# Mutating a minibinder against an Ignavibacteria antitoxin

The target is the antitoxin subunit of a toxin-antitoxin system from unclassified Ignavibacteria, or possibly one domain of it.

Target sequence: MSKEIIAEKIDLILESISIIHERMSKINSADQFVSSPFGIMLLDSIVIRLQIIGEQTKGIDKLDKLLLPKFPSVEWNKIMRLRDLISHHYEDIDYEDIDYEIVFQICKNELPRLTNELQKIKLELRDT

The site is a largely helical surface that mixes nonpolar and charged side chains, with a loop alongside. A 64-residue minibinder meets it with a loop and two helices.

Starting binder: KRRRRLYFFKINPNFFRRLLRQFRKFLEEGGADEDAISDFIDVLLLAADFLADDDDDEDDDDDD

In silico complex, binder last:
Amino acid sequence: MSKEIIAEKIDLILESISIIHERMSKINSADQFVSSPFGIMLLDSIVIRLQIIGEQTKGIDKLDKLLLPKFPSVEWNKIMRLRDLISHHYEDIDYEDIDYEIVFQICKNELPRLTNELQKIKLELRDT
Amino acid sequence: KRRRRLYFFKINPNFFRRLLRQFRKFLEEGGADEDAISDFIDVLLLAADFLADDDDDEDDDDDD
Repeated sequence: MSKEIIAEKIDLILESISIIHERMSKINSADQFVSSPFGIMLLDSIVIRLQIIGEQTKGIDKLDKLLLPKFPSVEWNKIMRLRDLISHHYEDIDYEDIDYEIVFQICKNELPRLTNELQKIKLELRDT
Repeated sequence: KRRRRLYFFKINPNFFRRLLRQFRKFLEEGGADEDAISDFIDVLLLAADFLADDDDDEDDDDDD
């Protein structure tokens, strides 16, 4: 059933945001992503989670093309494109090939809004 | 084509190799505590779940 599958995808996105928040709590500047092996692990963990968020968001949109546009405070195309931005140079990754400053900004500035909107979508799926 | 429940996303093996190299460097630094080692292992396990690989001995004949 599409509603159950969509809710599962939302839960995976919310789980990934929670993990990103925990990773982000270990640093206070973007430069820390590349200052140590631990920082690089944080960056890699976050990059994988952002890719999951993008893929699951695409999956939601594929299942119900009318759902995400109802919640326009999130730029859903930007969320879906995160995977493309992050994965384009992954084969031969130097930390300079990932824009870790943009990763830091996305995690600080965009994920809380995404969380709020996903909770609203879950409530709408329950009511319909 | 069969619809899969797996994520569409796959991790390049070079990304996984890089992550393993960072883990080795982390351990060589000698200051690793148990929580940080656990975090690294969790990231390695996550990455392994998405690894795009040439090891295609997955059983396609699972009927469930």

All structures and binding changes here come from a model's predictions, not from measurement. Mutations are made in the current lead, initially the starting binder.

## L46R and F50L

This pair is predicted to impair binding severely. In the lead's second helix, Leu46 lies against the target's Ile48 and Arg49, and Phe50 against its Ile52. The variant has no reliable pose, and the two effects cannot be separated.

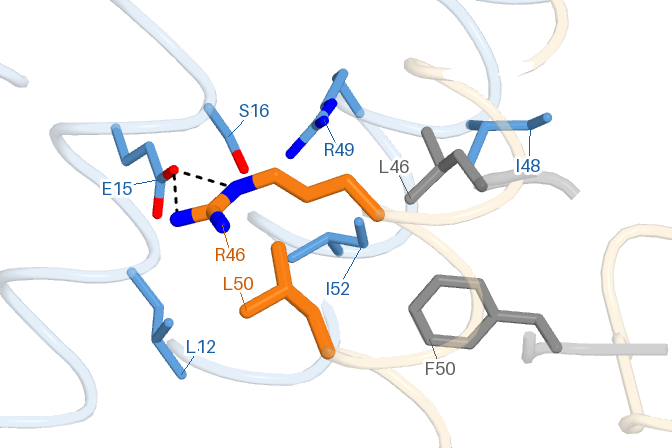
L46R and F50L near target Ile48, Arg49 and Ile52, with old side chains gray, new ones orange and target residues blue. Only one of the repeated predictions is pictured each time, with dashes for its possible hydrogen bonds; the text goes by what most predictions agree on, which may be fewer bonds.

## Q22N and V43A

Together these mutations are predicted to be deleterious. Both shorten interface side chains: Gln22 touches the target's Ile40, and Val43 its Met41 and Ser45. Lost reach may matter, but the model cannot place the variant with confidence.

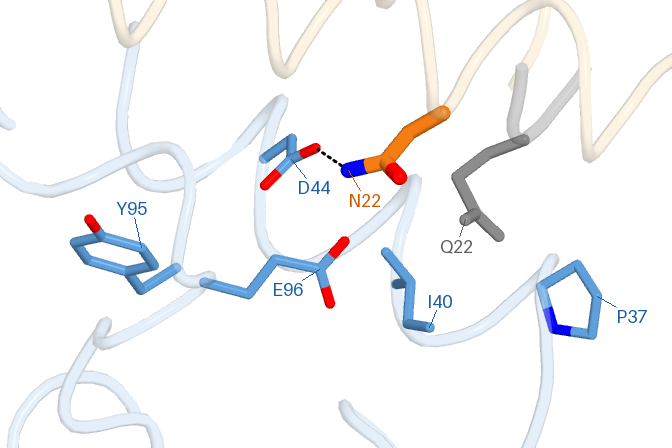
Q22N near target Pro37, Ile40 and Asp44.

## D39V and F50L

The variant is inferior by the score. Asp39 forms salt bridges with the target's Arg23 and Lys26, despite the like charge of nearby target Glu22. Valine cannot form these bridges, though F50L may also contribute. No dependable pose emerges.

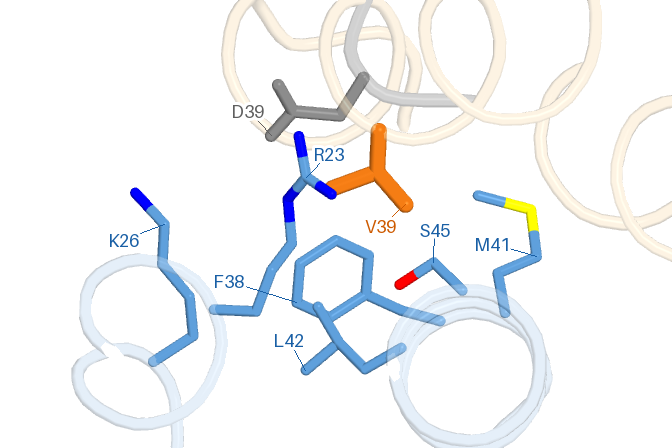
D39V near target Arg23, Lys26 and Met41.

## F8L

This mutation is predicted to diminish binding. Phe8, in the binder's loop, rests against the target's Glu55. Leucine offers less surface, but the variant's placement is too uncertain to confirm that explanation.

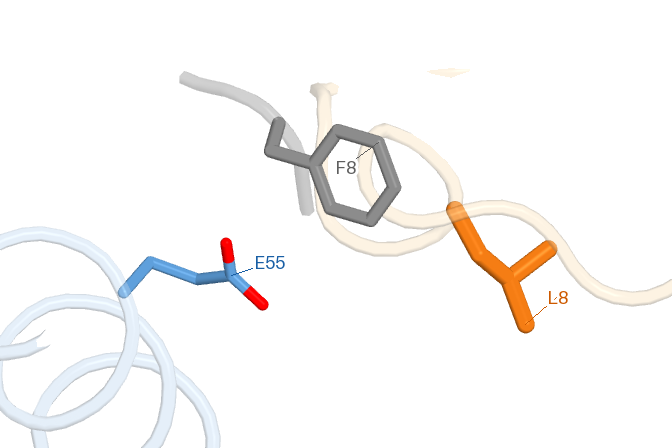
F8L beside target Glu55, with the variant laid onto the earlier pose.

## F8L and F26Y

The combination is predicted to improve binding and becomes the current lead. Leu8 only grazes the target's Glu55, while Tyr26, in the first helix, trades contact with target Phe38 for a light touch on Pro37. Since F8L alone scores worse, tyrosine makes the difference in this background, although these sparse contacts do not reveal why.

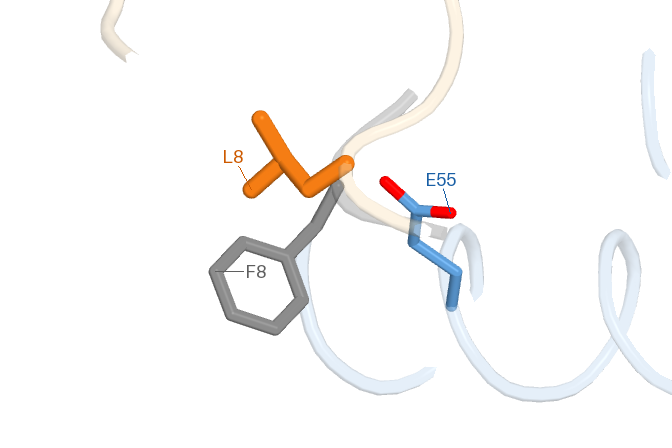
F8L beside target Glu55.

## Q22N

Alone, Q22N is predicted to destabilize the complex. Gln22 contacts the target's Pro37 and Ile40; asparagine keeps only Ile40 and adds a hydrogen bond to target Asp44. The pose shifts, and binder Asp39 loses its salt bridge to target Lys26 and its contact with Met41, perhaps outweighing the new bond.

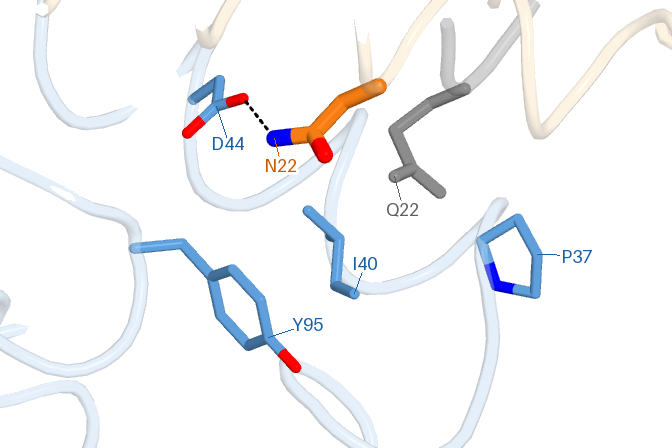
Q22N near target Pro37, Ile40 and Asp44.

## L46R

A large loss of binding is predicted, with no reliable pose. Leucine suits the target's Ile48 and the hydrocarbon stem of Arg49, whereas arginine probably brings like charges together. This mutation could by itself explain the earlier result with F50L.

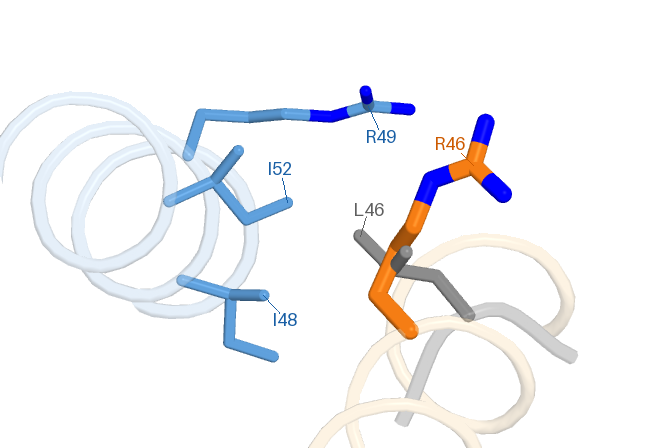
L46R near target Ile48, Arg49 and Ile52.

## Q22N and F50L

This pair is predicted to boost binding, and both mutations enter the current lead. Asn22 retains glutamine's contacts with target Pro37 and Ile40 and adds a hydrogen bond to the Pro37 backbone. Phe50 lies against target Ile48 and Ile52, whereas Leu50 merely brushes Ile48. F50L turns an unfavorable Q22N into a gain, possibly because its smaller side chain lets the helices settle differently.

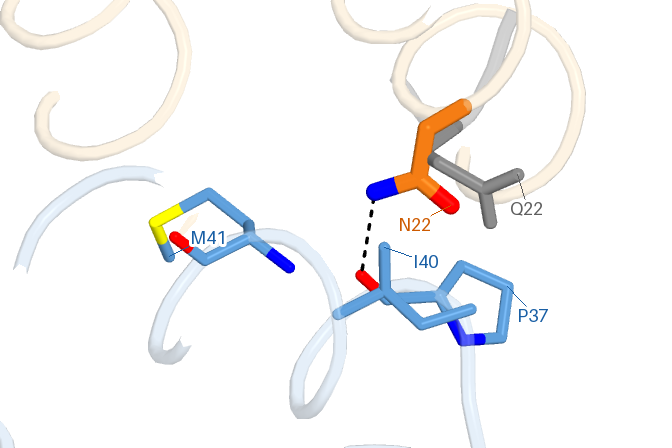
Q22N near target Pro37, Ile40 and Met41.

## F9D and A36P

These mutations are predicted to be strongly deleterious, leaving the pose unresolved. Phe9 covers the target's Gln51, Ile52 and Glu55, and Ala36 touches its Phe38. Aspartate may be repelled by Glu55, and proline may distort the second helix; either could be responsible.

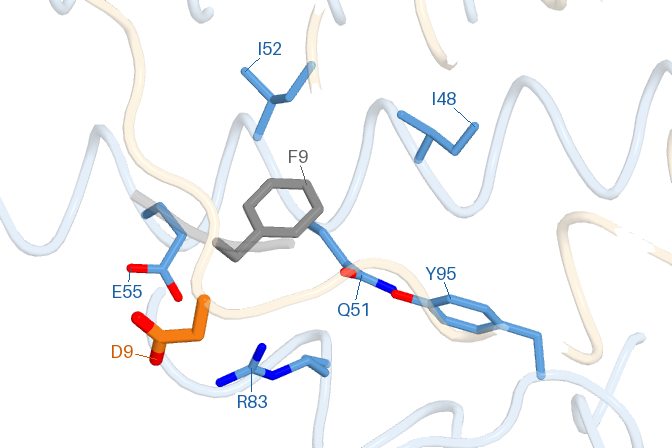
F9D near target Gln51, Ile52 and Glu55, with the variant laid onto the earlier pose.

## L19V

The variant is far inferior by the score. Valine keeps leucine's contact with target Asp44 and adds Ile48, but the binder shifts. Its Phe15 leaves both residues and its Tyr7 leaves target Ile52, despite new hydrogen bonds elsewhere to target Asp94. The shorter, β-branched side chain may support the first helix poorly.

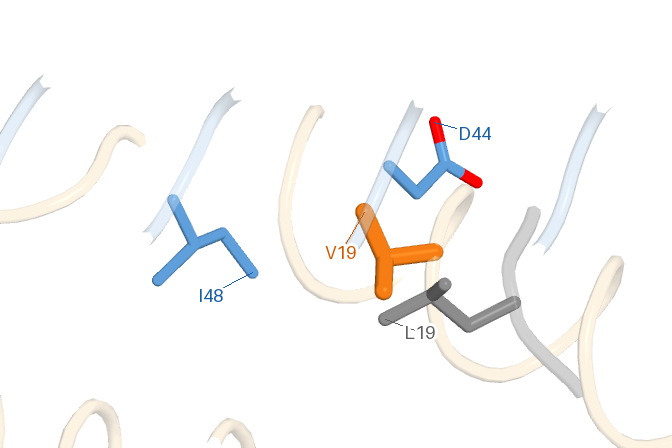
L19V beside target Asp44 and Ile48.

## L6F and L19E

Binding is predicted to diminish sharply, and no trustworthy pose is found. Leu6 makes a backbone hydrogen bond to the target's Gln56, which phenylalanine could in principle retain. Glu19 would face the like charge of target Asp44, a plausible cause that this pair does not isolate.

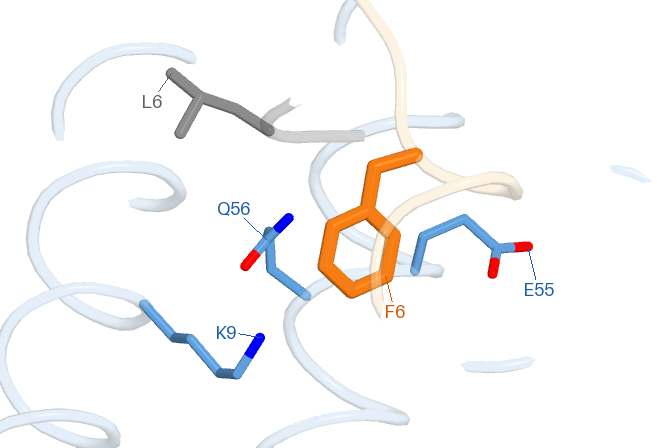
L6F near target Lys9, Glu55 and Gln56, with the variant laid onto the earlier pose.

## L8F and L50F

Restoring both phenylalanines is predicted to destabilize the complex greatly. The lead's Leu8 contacts target Glu55, and its Leu50 skims target Ile48. The larger rings yield no convincing pose, although the starting binder accommodates both, suggesting that their effect depends on the surrounding sequence.

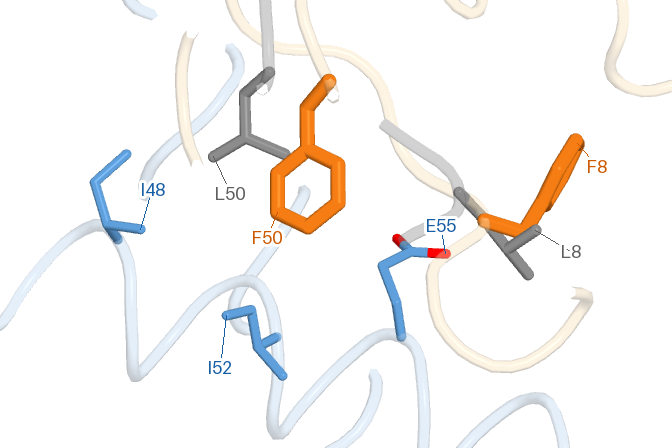
L8F and L50F near target Ile48, Ile52 and Glu55.

## F9I and L50F

This pair is predicted to be neutral, so the current lead stands. Ile9 preserves phenylalanine's contacts with target Gln51, Ile52 and Glu55. In a shifted pose, Phe50 exchanges leucine's slight contact with target Ile48 for Ile52, which binder Tyr7 leaves. Position 9 apparently need not be aromatic, though the mutations may offset each other.

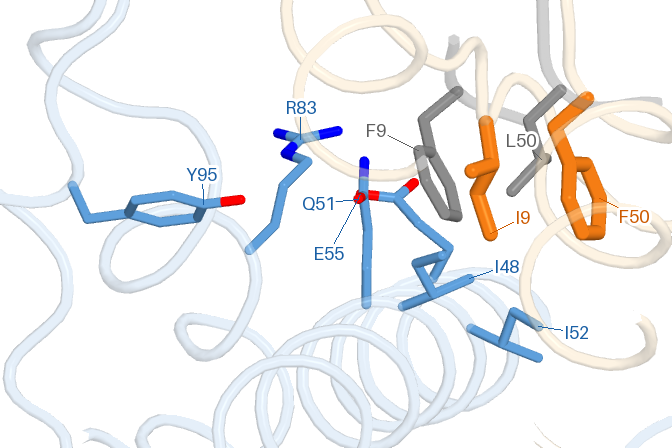
F9I and L50F near target Ile48, Gln51, Ile52 and Glu55.

## F15I and V43A

These mutations are predicted to impair binding greatly, and the binder adopts a different pose. Position 15 leaves the target's Asp44, Ile48 and Tyr95 for Glu96, while position 43 moves from its Met41 and Ser45 to Ile48 and Arg49. Shrinking both side chains may remove anchors that locate the helices.

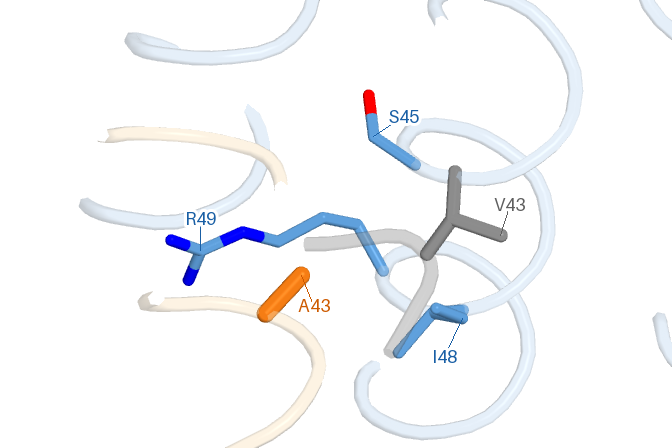
V43A near target Ser45, Ile48 and Arg49, with the old binder laid onto the new pose.

## I11L and R18H

The pair is predicted to be highly deleterious. Arg18 forms a salt bridge with target Asp44, but the shorter, mostly uncharged histidine makes no stable contact. Leu11 grazes target Ile48 and Gln51, where isoleucine has no lasting partner. The pose shifts, taking binder Tyr7 and Phe9 off target Ile52. Losing arginine is a likely but unproven cause.

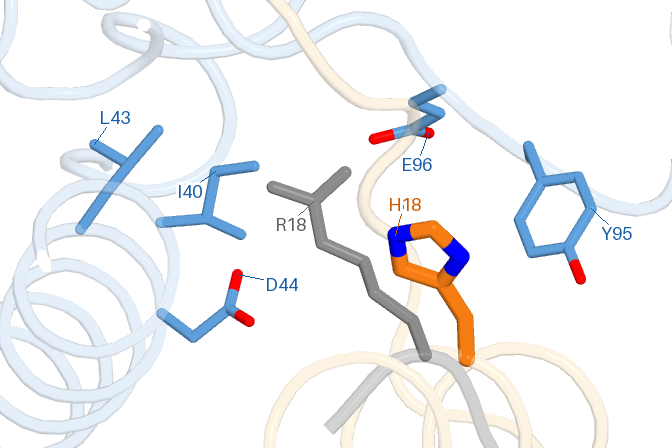
R18H near target Asp44, Tyr95 and Glu96.

## A36E

This mutation is predicted to be beneficial and joins the current lead. Glutamate, like alanine, lies against the target's Phe38. Its longer stem may cover more of the ring, but the unchanged contacts do not explain the gain.

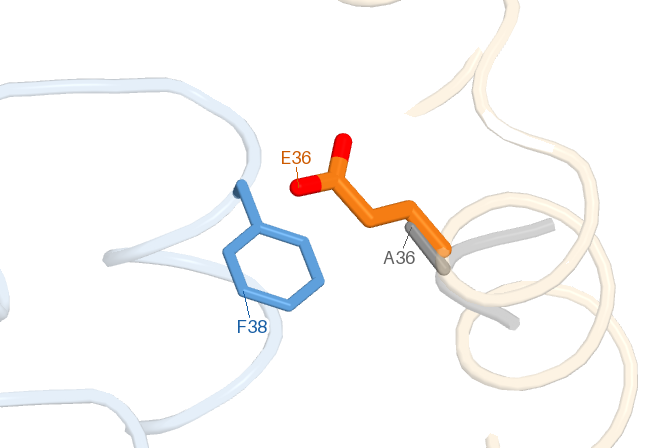
A36E beside target Phe38.

## The resulting design

The best design carries F8L, Q22N, F26Y, A36E and F50L. It is far superior to the starting binder by the score, and its interface is predicted with confidence.

Final binder: KRRRRLYLFKINPNFFRRLLRNFRKYLEEGGADEDEISDFIDVLLLAADLLADDDDDEDDDDDD

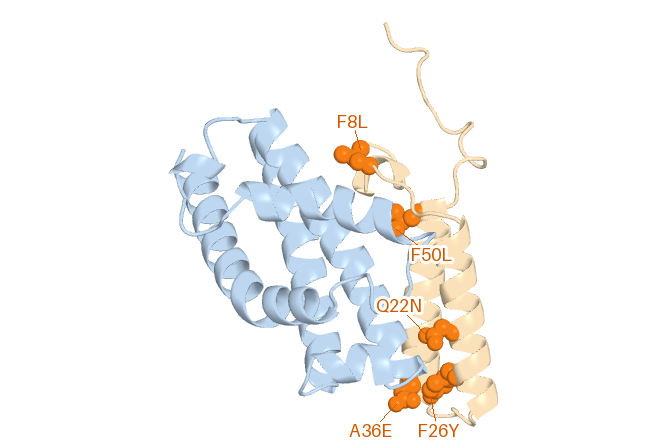
The final complex, with the target pale blue, the binder pale orange and side chains that differ from the start as orange spheres.

## What this target wants

The predictions favor nonpolar side chains along the target's helical surface: binder Phe9 over Ile52, Phe15 and Leu19 at Asp44 and Ile48, Val43 at Met41, and Leu46 at Ile48 and Arg49. The evidence is most direct for the two leucines, since each is tested alone.

Around the target's Pro37 and Phe38, the model prefers binder Tyr26, Glu36 and a hydrogen-bonding Asn22, the last improving the lead only alongside Leu50. Leu8 likewise appears in a gain only with a partner. Binder Asp39 is best kept acidic opposite target Arg23 and Lys26, and Arg18 long enough to reach the target's loop at Ile93 and Tyr95, though neither is tested alone.

The predictions disfavor positive charge at binder position 46 and valine at 19. Less certainly, they argue against acids at 9 or 19, proline at 36, and smaller side chains at 15 or 43.